The target was a DUF4440 domain-containing protein from Candidatus Pelagibacterales, possibly a single domain of it: MSILEKLNKAIMEKDGAAAGELVHDDYKMFSHLKGEYVHMGKAGMVEAVSKGMMSPAKYRILFENDEIGFDHAYVTYQDGNTEALMCCWKFKDGKIIEVETGATKIPK

The starting binder was a nanobody: QVQLQESGGGLVQAGGSLRLSCKASGILFSGYTVTWYRQAPGKERELVALITSRGIITTVDSVKGRFTISRDNVQNTVYLEMNNLKPEDTAVYYCNALSARLLENYWGQGTQVTVSS

The site combined helical residues (Glu47, Ala48, Lys51), strand residues (Met29, Tyr77, Glu83) and loops bearing Lys34, Met40, Met53, Met54, Gln78 and Asp79. Every structure and binding effect described here was computed, not measured. Nanobody residues are numbered sequentially, not by an antibody scheme, and the parent means the best design at the time.

## Variant 1: positions 35 and 105

The binder's Thr35 (CDR1) was changed to Trp and Asn105 (CDR3) to Arg. Thr35 had hydrogen-bonded to target Lys51, and Asn105 had rested on target Met40. Incorporating the swaps was predicted to reduce affinity sharply. No reliable binding pose emerged, perhaps because tryptophan replaced a compact hydrogen-bonding group with a bulky ring.

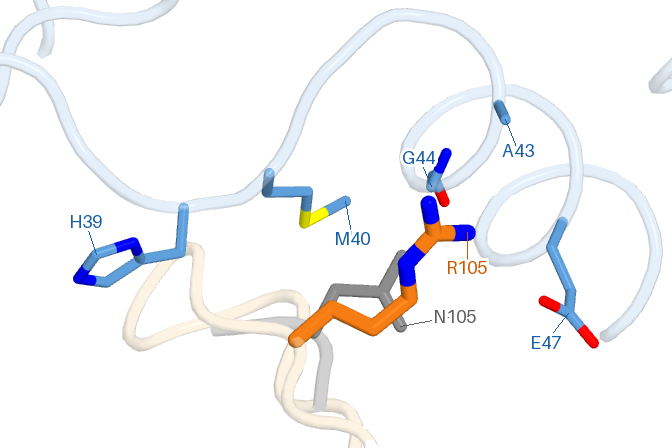
Asn105 to Arg near target Met40 and Glu47, with the old side chain gray, the new one orange and target residues blue. Each close-up shows one of several predicted models, with close polar atoms joined by dashes; some don't hold up in repeat predictions, and the text doesn't count them.

## Variant 2: positions 98 and 102

In CDR3, Leu98 went to Lys and Leu102 to Val. Leu98 had packed against target Met40, Glu47, Ala48 and Met53, while Leu102 only grazed target Lys34. With these swaps adopted, the modelled binder held the target far more loosely. Its placement became uncertain. A charge among largely nonpolar neighbours was the likelier culprit.

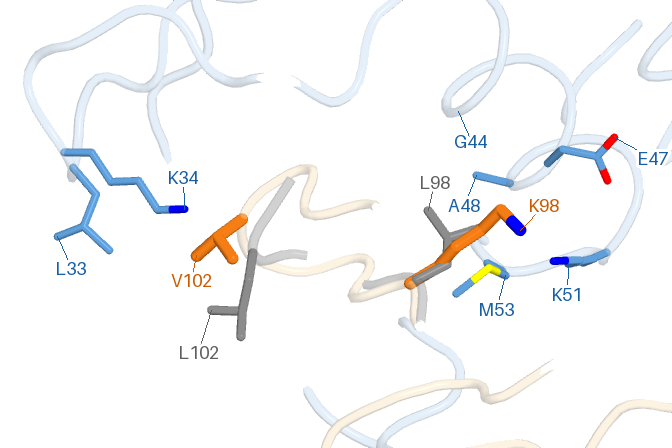
Leu98 to Lys and Leu102 to Val on the parent's pose, near target Lys34, Ala48 and Met53.

## Variant 3: positions 33 and 96

Thr33 (CDR1) became Lys and Asn96 (CDR3) became Met. Thr33 had hydrogen-bonded to target Gln78 and touched target Met53; Asn96 lay at the edge of target Lys51. For this binder, predicted association was strongly disfavored relative to the parent. No convincing complex formed. A long cation may have fitted poorly where a short hydroxyl side chain had served.

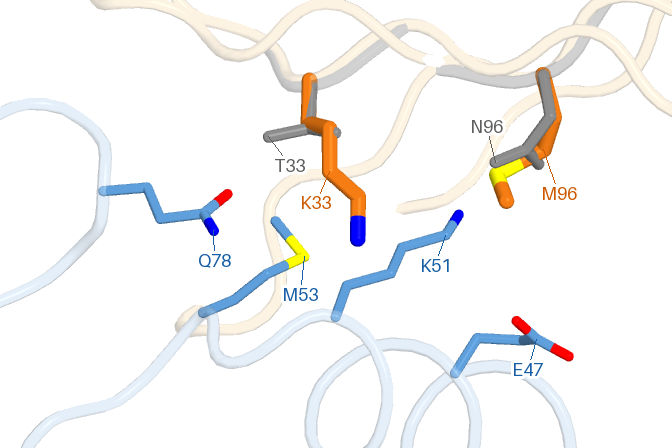
Thr33 to Lys and Asn96 to Met on the parent's pose, near target Lys51, Met53 and Gln78.

## Variant 4: positions 53 and 101

Ser53 (CDR2) was swapped to Thr and Arg101 (CDR3) to Glu. Ser53 had hydrogen-bonded to the backbone of target Asp79. Arg101 had formed a salt bridge with that aspartate and lain against target Tyr77, Asn81 and Glu83. The computed call was that binding fell steeply. The pose was unresolved, plausibly because charge reversal beside two target carboxylates turned attraction into repulsion.

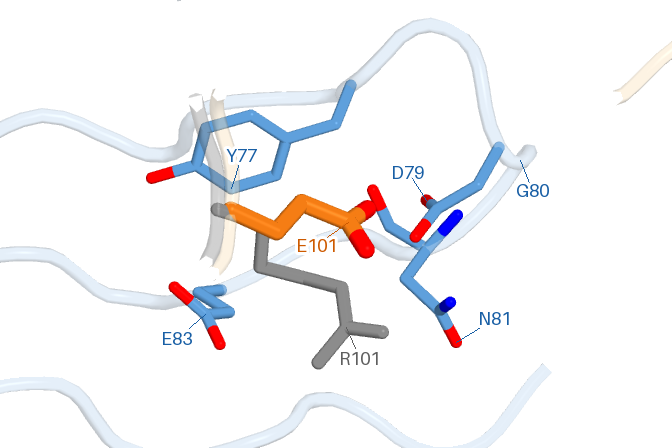
Arg101 to Glu on the parent's pose, near target Tyr77, Asp79 and Glu83.

## Variant 5: positions 50 and 99

Leu50 (CDR2), which packed on target Lys51, became Phe. Ser99 (CDR3), which skimmed target Met40 and Met53, became Leu. If both swaps were made, binding was expected to be much poorer. Phe50 still met Lys51, and Leu99 just reached target Asp79. These contacts did not explain so large a loss.

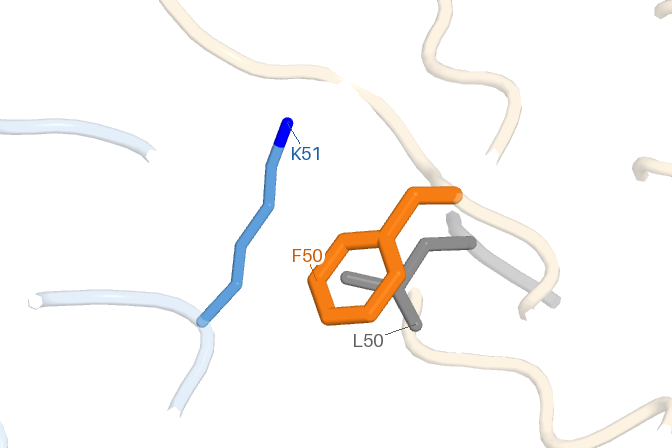
Leu50 to Phe beside target Lys51.

## Variant 6: positions 33 and 99

Thr33 and Ser99 both went to Ile. The threonine had bonded to target Gln78, and the serine had lightly touched target Met40 and Met53. Incorporating the isoleucines greatly reduced predicted affinity. The binder found no dependable position. Isoleucine keeps threonine's branching but lacks its hydroxyl, so a lost hydrogen bond may have contributed, as may crowding at 99.

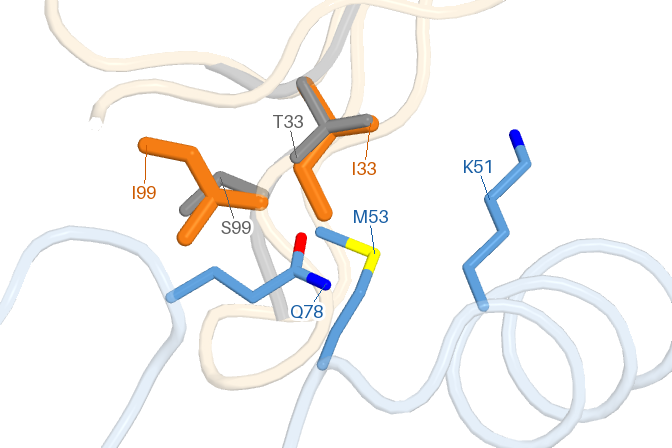
Thr33 to Ile and Ser99 to Ile on the parent's pose, near target Lys51, Met53 and Gln78.

## Variant 7: positions 100 and 103

In CDR3, Ala100 became Leu and Leu103 became Tyr. Ala100 had sat against target Met53, Met54 and Tyr77, and Leu103 against target Met29, Ser31 and Met40. Once so changed, the binder was predicted to bind much more loosely. No trustworthy pose remained. Both surfaces were largely nonpolar, but leucine's fork or tyrosine's rigid, hydroxyl-tipped ring may have been the wrong shape.

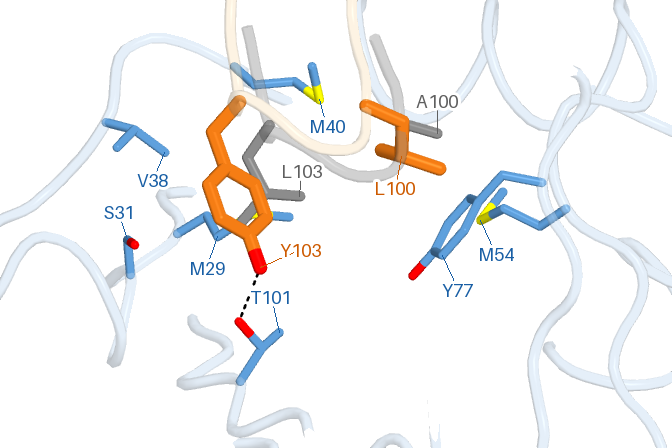
Ala100 to Leu and Leu103 to Tyr near target Met29, Met40, Met54 and Tyr77.

## Variant 8: positions 104 and 105

Glu104 went to Trp and Asn105 to Gln, both in CDR3. Glu104 had made a salt bridge with target Lys34, and Asn105 had touched target Met40. For the binder carrying these swaps, modelled association was heavily disfavored. The complex was poorly defined. Trading a charge pair for a large ring could have been costly, though the longer amide could not be excluded.

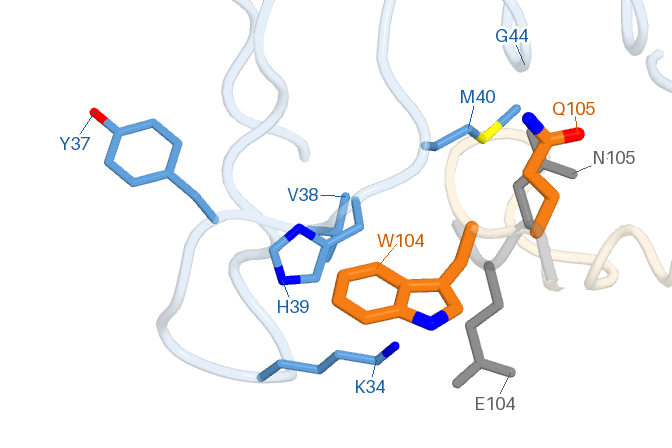
Glu104 to Trp and Asn105 to Gln on the parent's pose, near target Lys34 and Met40.

## Variant 9: positions 53 and 101

Ser53 again became Thr, this time with Arg101 to Leu. Both original residues had engaged target Asp79, through its backbone and its charge respectively. The prediction put binding far down. Thr53 preserved the backbone hydrogen bond. Leu101 still packed on target Tyr77 and Glu83 but lost Asn81 and the salt bridge, while the binder's Leu98 left target Met40. This suggested that packing could not replace arginine's charge.

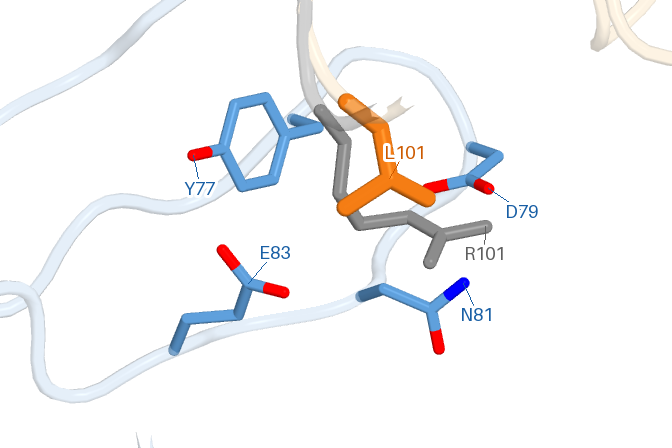
Arg101 to Leu near target Tyr77, Asp79, Asn81 and Glu83.

## Variant 10: positions 33 and 53

Thr33 went to Ile and Ser53 to Tyr. They had hydrogen-bonded to target Gln78 and the backbone of target Asp79, respectively. With both swaps made, binding was likely to be far poorer, according to the prediction. No firm pose was found. Removing two short hydroxyl side chains probably weakened the hold on this polar loop.

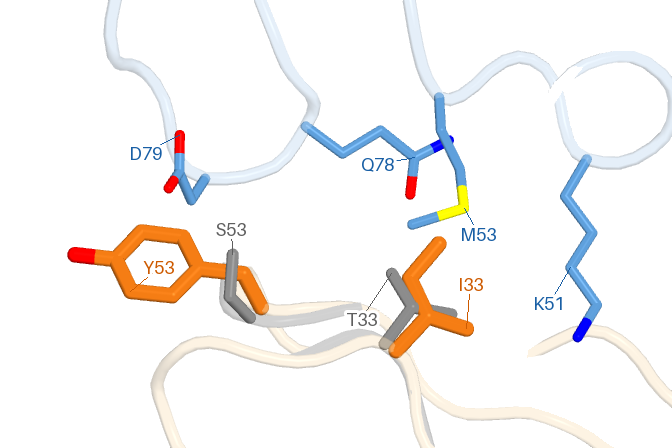
Thr33 to Ile and Ser53 to Tyr near target Gln78 and Asp79.

## Variant 11: positions 52 and 54

In CDR2, Thr52 became Glu and Arg54 became Leu. Thr52 had packed on target Gln78, and Arg54 along target Gln78, Asp79 and Gly80. Incorporating the pair was predicted to boost affinity, and this variant became the parent. Glu52 kept its packing and added a hydrogen bond to Gln78, while Leu54 touched only Asp79. Glutamate's longer reach may have supplied the gain, and Arg54 had no salt bridge to lose, but neither swap was tested alone.

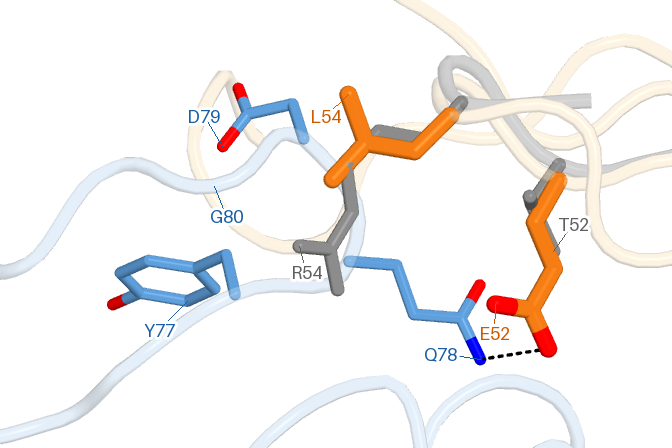
Thr52 to Glu and Arg54 to Leu beside target Gln78, Asp79 and Gly80.

## Variant 12: positions 54 and 98

The new parent's Leu54, resting on target Asp79, went to Tyr. Leu98, set among target Met40, Glu47, Ala48 and Met53, went to Gly. With these adopted, the computed complex was far looser than the parent's. Its geometry was uncertain. Glycine presumably left a nonpolar space unfilled and made CDR3 more flexible.

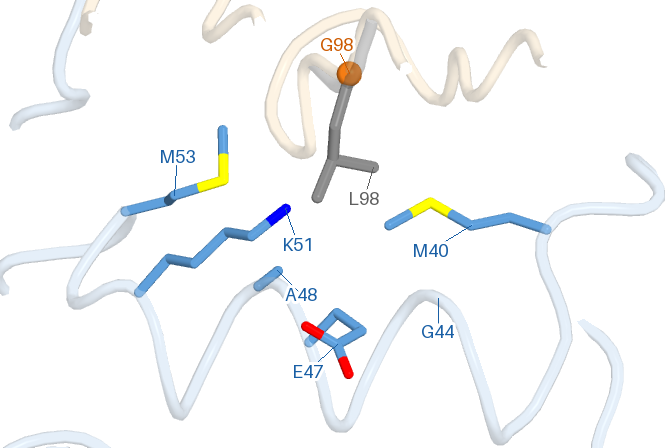
Leu98 to Gly on the parent's pose, near target Met40, Ala48 and Met53.

## Variant 13: positions 54 and 101

Leu54 became Gln and Arg101 became Tyr. Both had contacted target Asp79, with the arginine also spanning target Tyr77, Asn81 and Glu83. For this binder, association was predicted to be much less favorable than for the parent. No credible pose appeared. Like glutamate and leucine before it, tyrosine offered no positive charge to the acidic patch, a likely shared cause.

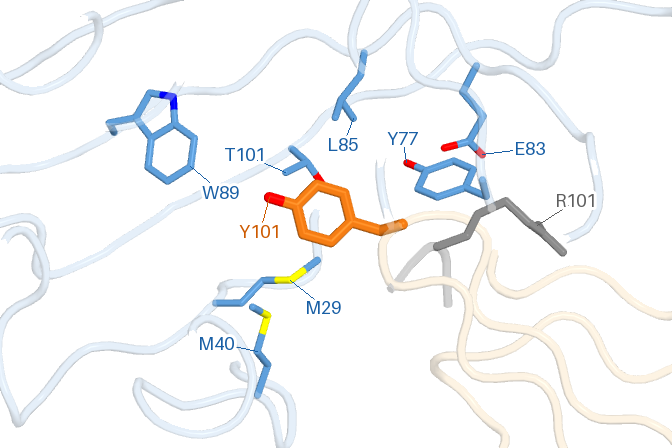
Arg101 to Tyr near target Met29, Tyr77 and Glu83.

## Variant 14: positions 50 and 103

Leu50 went to Trp and Leu103 to Phe. Leu50 had lain on target Lys51, and Leu103 on target Met29, Ser31, Val38 and Met40. The modelled verdict was that binding went down. Trp50 stayed on Lys51, Phe103 exchanged Ser31 for target Thr101, and the binder's Leu98 picked up target Gly44. The rings were accommodated, and the contacts gave no clear reason for the decline.

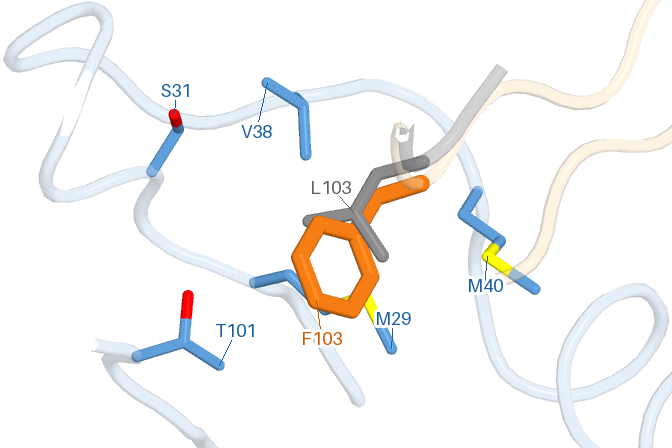
Leu103 to Phe among target Met29, Ser31, Val38, Met40 and Thr101.

## Variant 15: positions 98 and 100

Leu98 and Ala100 both became Met. Leu98 had touched target Met40, Glu47, Ala48 and Met53, and Ala100 target Met53, Met54 and Tyr77. If both swaps were made, binding was expected to be better, so this variant became the parent.

Met100 kept alanine's partners and extended to Met40 and Ala48, while Met98 retained only Ala48 and Met53. Elsewhere, the binder's Thr33 left Met53, its Leu103 left Met40, and its Tyr37 lost a hydrogen bond to Glu47. Flexible, unbranched methionines may have filled this patch well enough to outweigh those losses, though their individual shares were unknown.

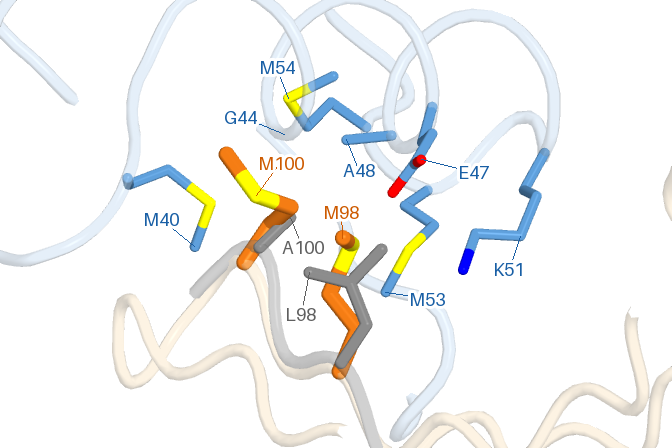
Leu98 to Met and Ala100 to Met among target Met40, Ala48, Met53 and Met54.

## Variant 16: positions 98 and 99

Met98 went to Gln and Ser99 to Thr. Met98 had packed on target Ala48 and Met53, the latter only brushed by Ser99. Incorporating these swaps cut predicted affinity severely. The binder could not be placed with confidence. Glutamine resembles methionine in length, so its polarity was suspect, although every enlargement of Ser99 had also accompanied a large loss.

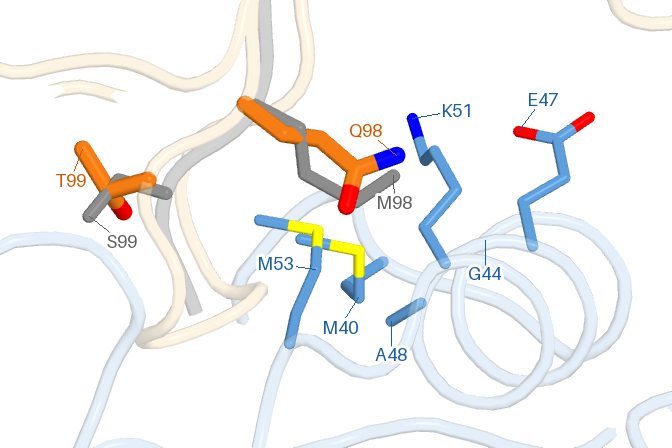
Met98 to Gln and Ser99 to Thr on the parent's pose, near target Ala48 and Met53.

## Variant 17: positions 50 and 104

Leu50 became Pro and Glu104 became Ser. Leu50 had packed on target Lys51, while Glu104 now only skirted target Lys34 and Met40. Once these swaps were adopted, the binder was predicted to hold the target far more loosely. Pro50 made no lasting target contact, and Ser104 stayed marginal. Proline probably gave up the lysine packing and may have distorted the start of CDR2.

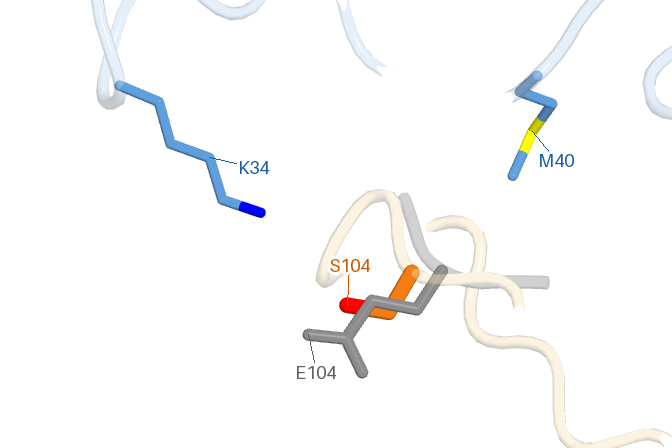
Glu104 to Ser near target Lys34 and Met40.

## The resulting design

The best design was variant 15, carrying Thr52 to Glu, Arg54 to Leu, Leu98 to Met and Ala100 to Met: QVQLQESGGGLVQAGGSLRLSCKASGILFSGYTVTWYRQAPGKERELVALIESLGIITTVDSVKGRFTISRDNVQNTVYLEMNNLKPEDTAVYYCNAMSMRLLENYWGQGTQVTVSS

It was predicted to bind far better than the starting nanobody, with a confidently modelled interface.

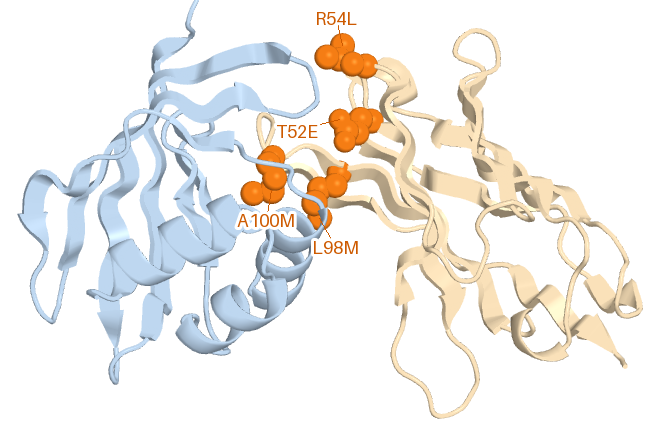
The final complex, with the target pale blue, the binder pale orange and the side chains that differ from the start as orange spheres.

## What the predictions favored

Because swaps came in pairs, these preferences are inferences. The predictions favored flexible nonpolar side chains at binder positions 98 and 100, against the target's Met40, Ala48, Met53, Met54 and Tyr77, with Leu103 covering target Met29 and Val38. They favored a positive charge at 101, paired with target Asp79. The target's Gln78 and Asp79 loop was best served by hydrogen bonds from Thr33 and Glu52, with Ser53 and Leu54 alongside.

Target Lys51 was held by hydrogen bonds from the binder's Thr35, Tyr37 and Asn96 and by packing from its Leu47 and Leu50. The binder's framework Arg45 paired with target Glu47.

The changes to avoid were lysine, glutamine or glycine at 98, loss of the cation at 101 or the hydroxyl at 33, anything larger than serine at 99, proline at 50, and aromatic rings at 35, 50, 53 or 103.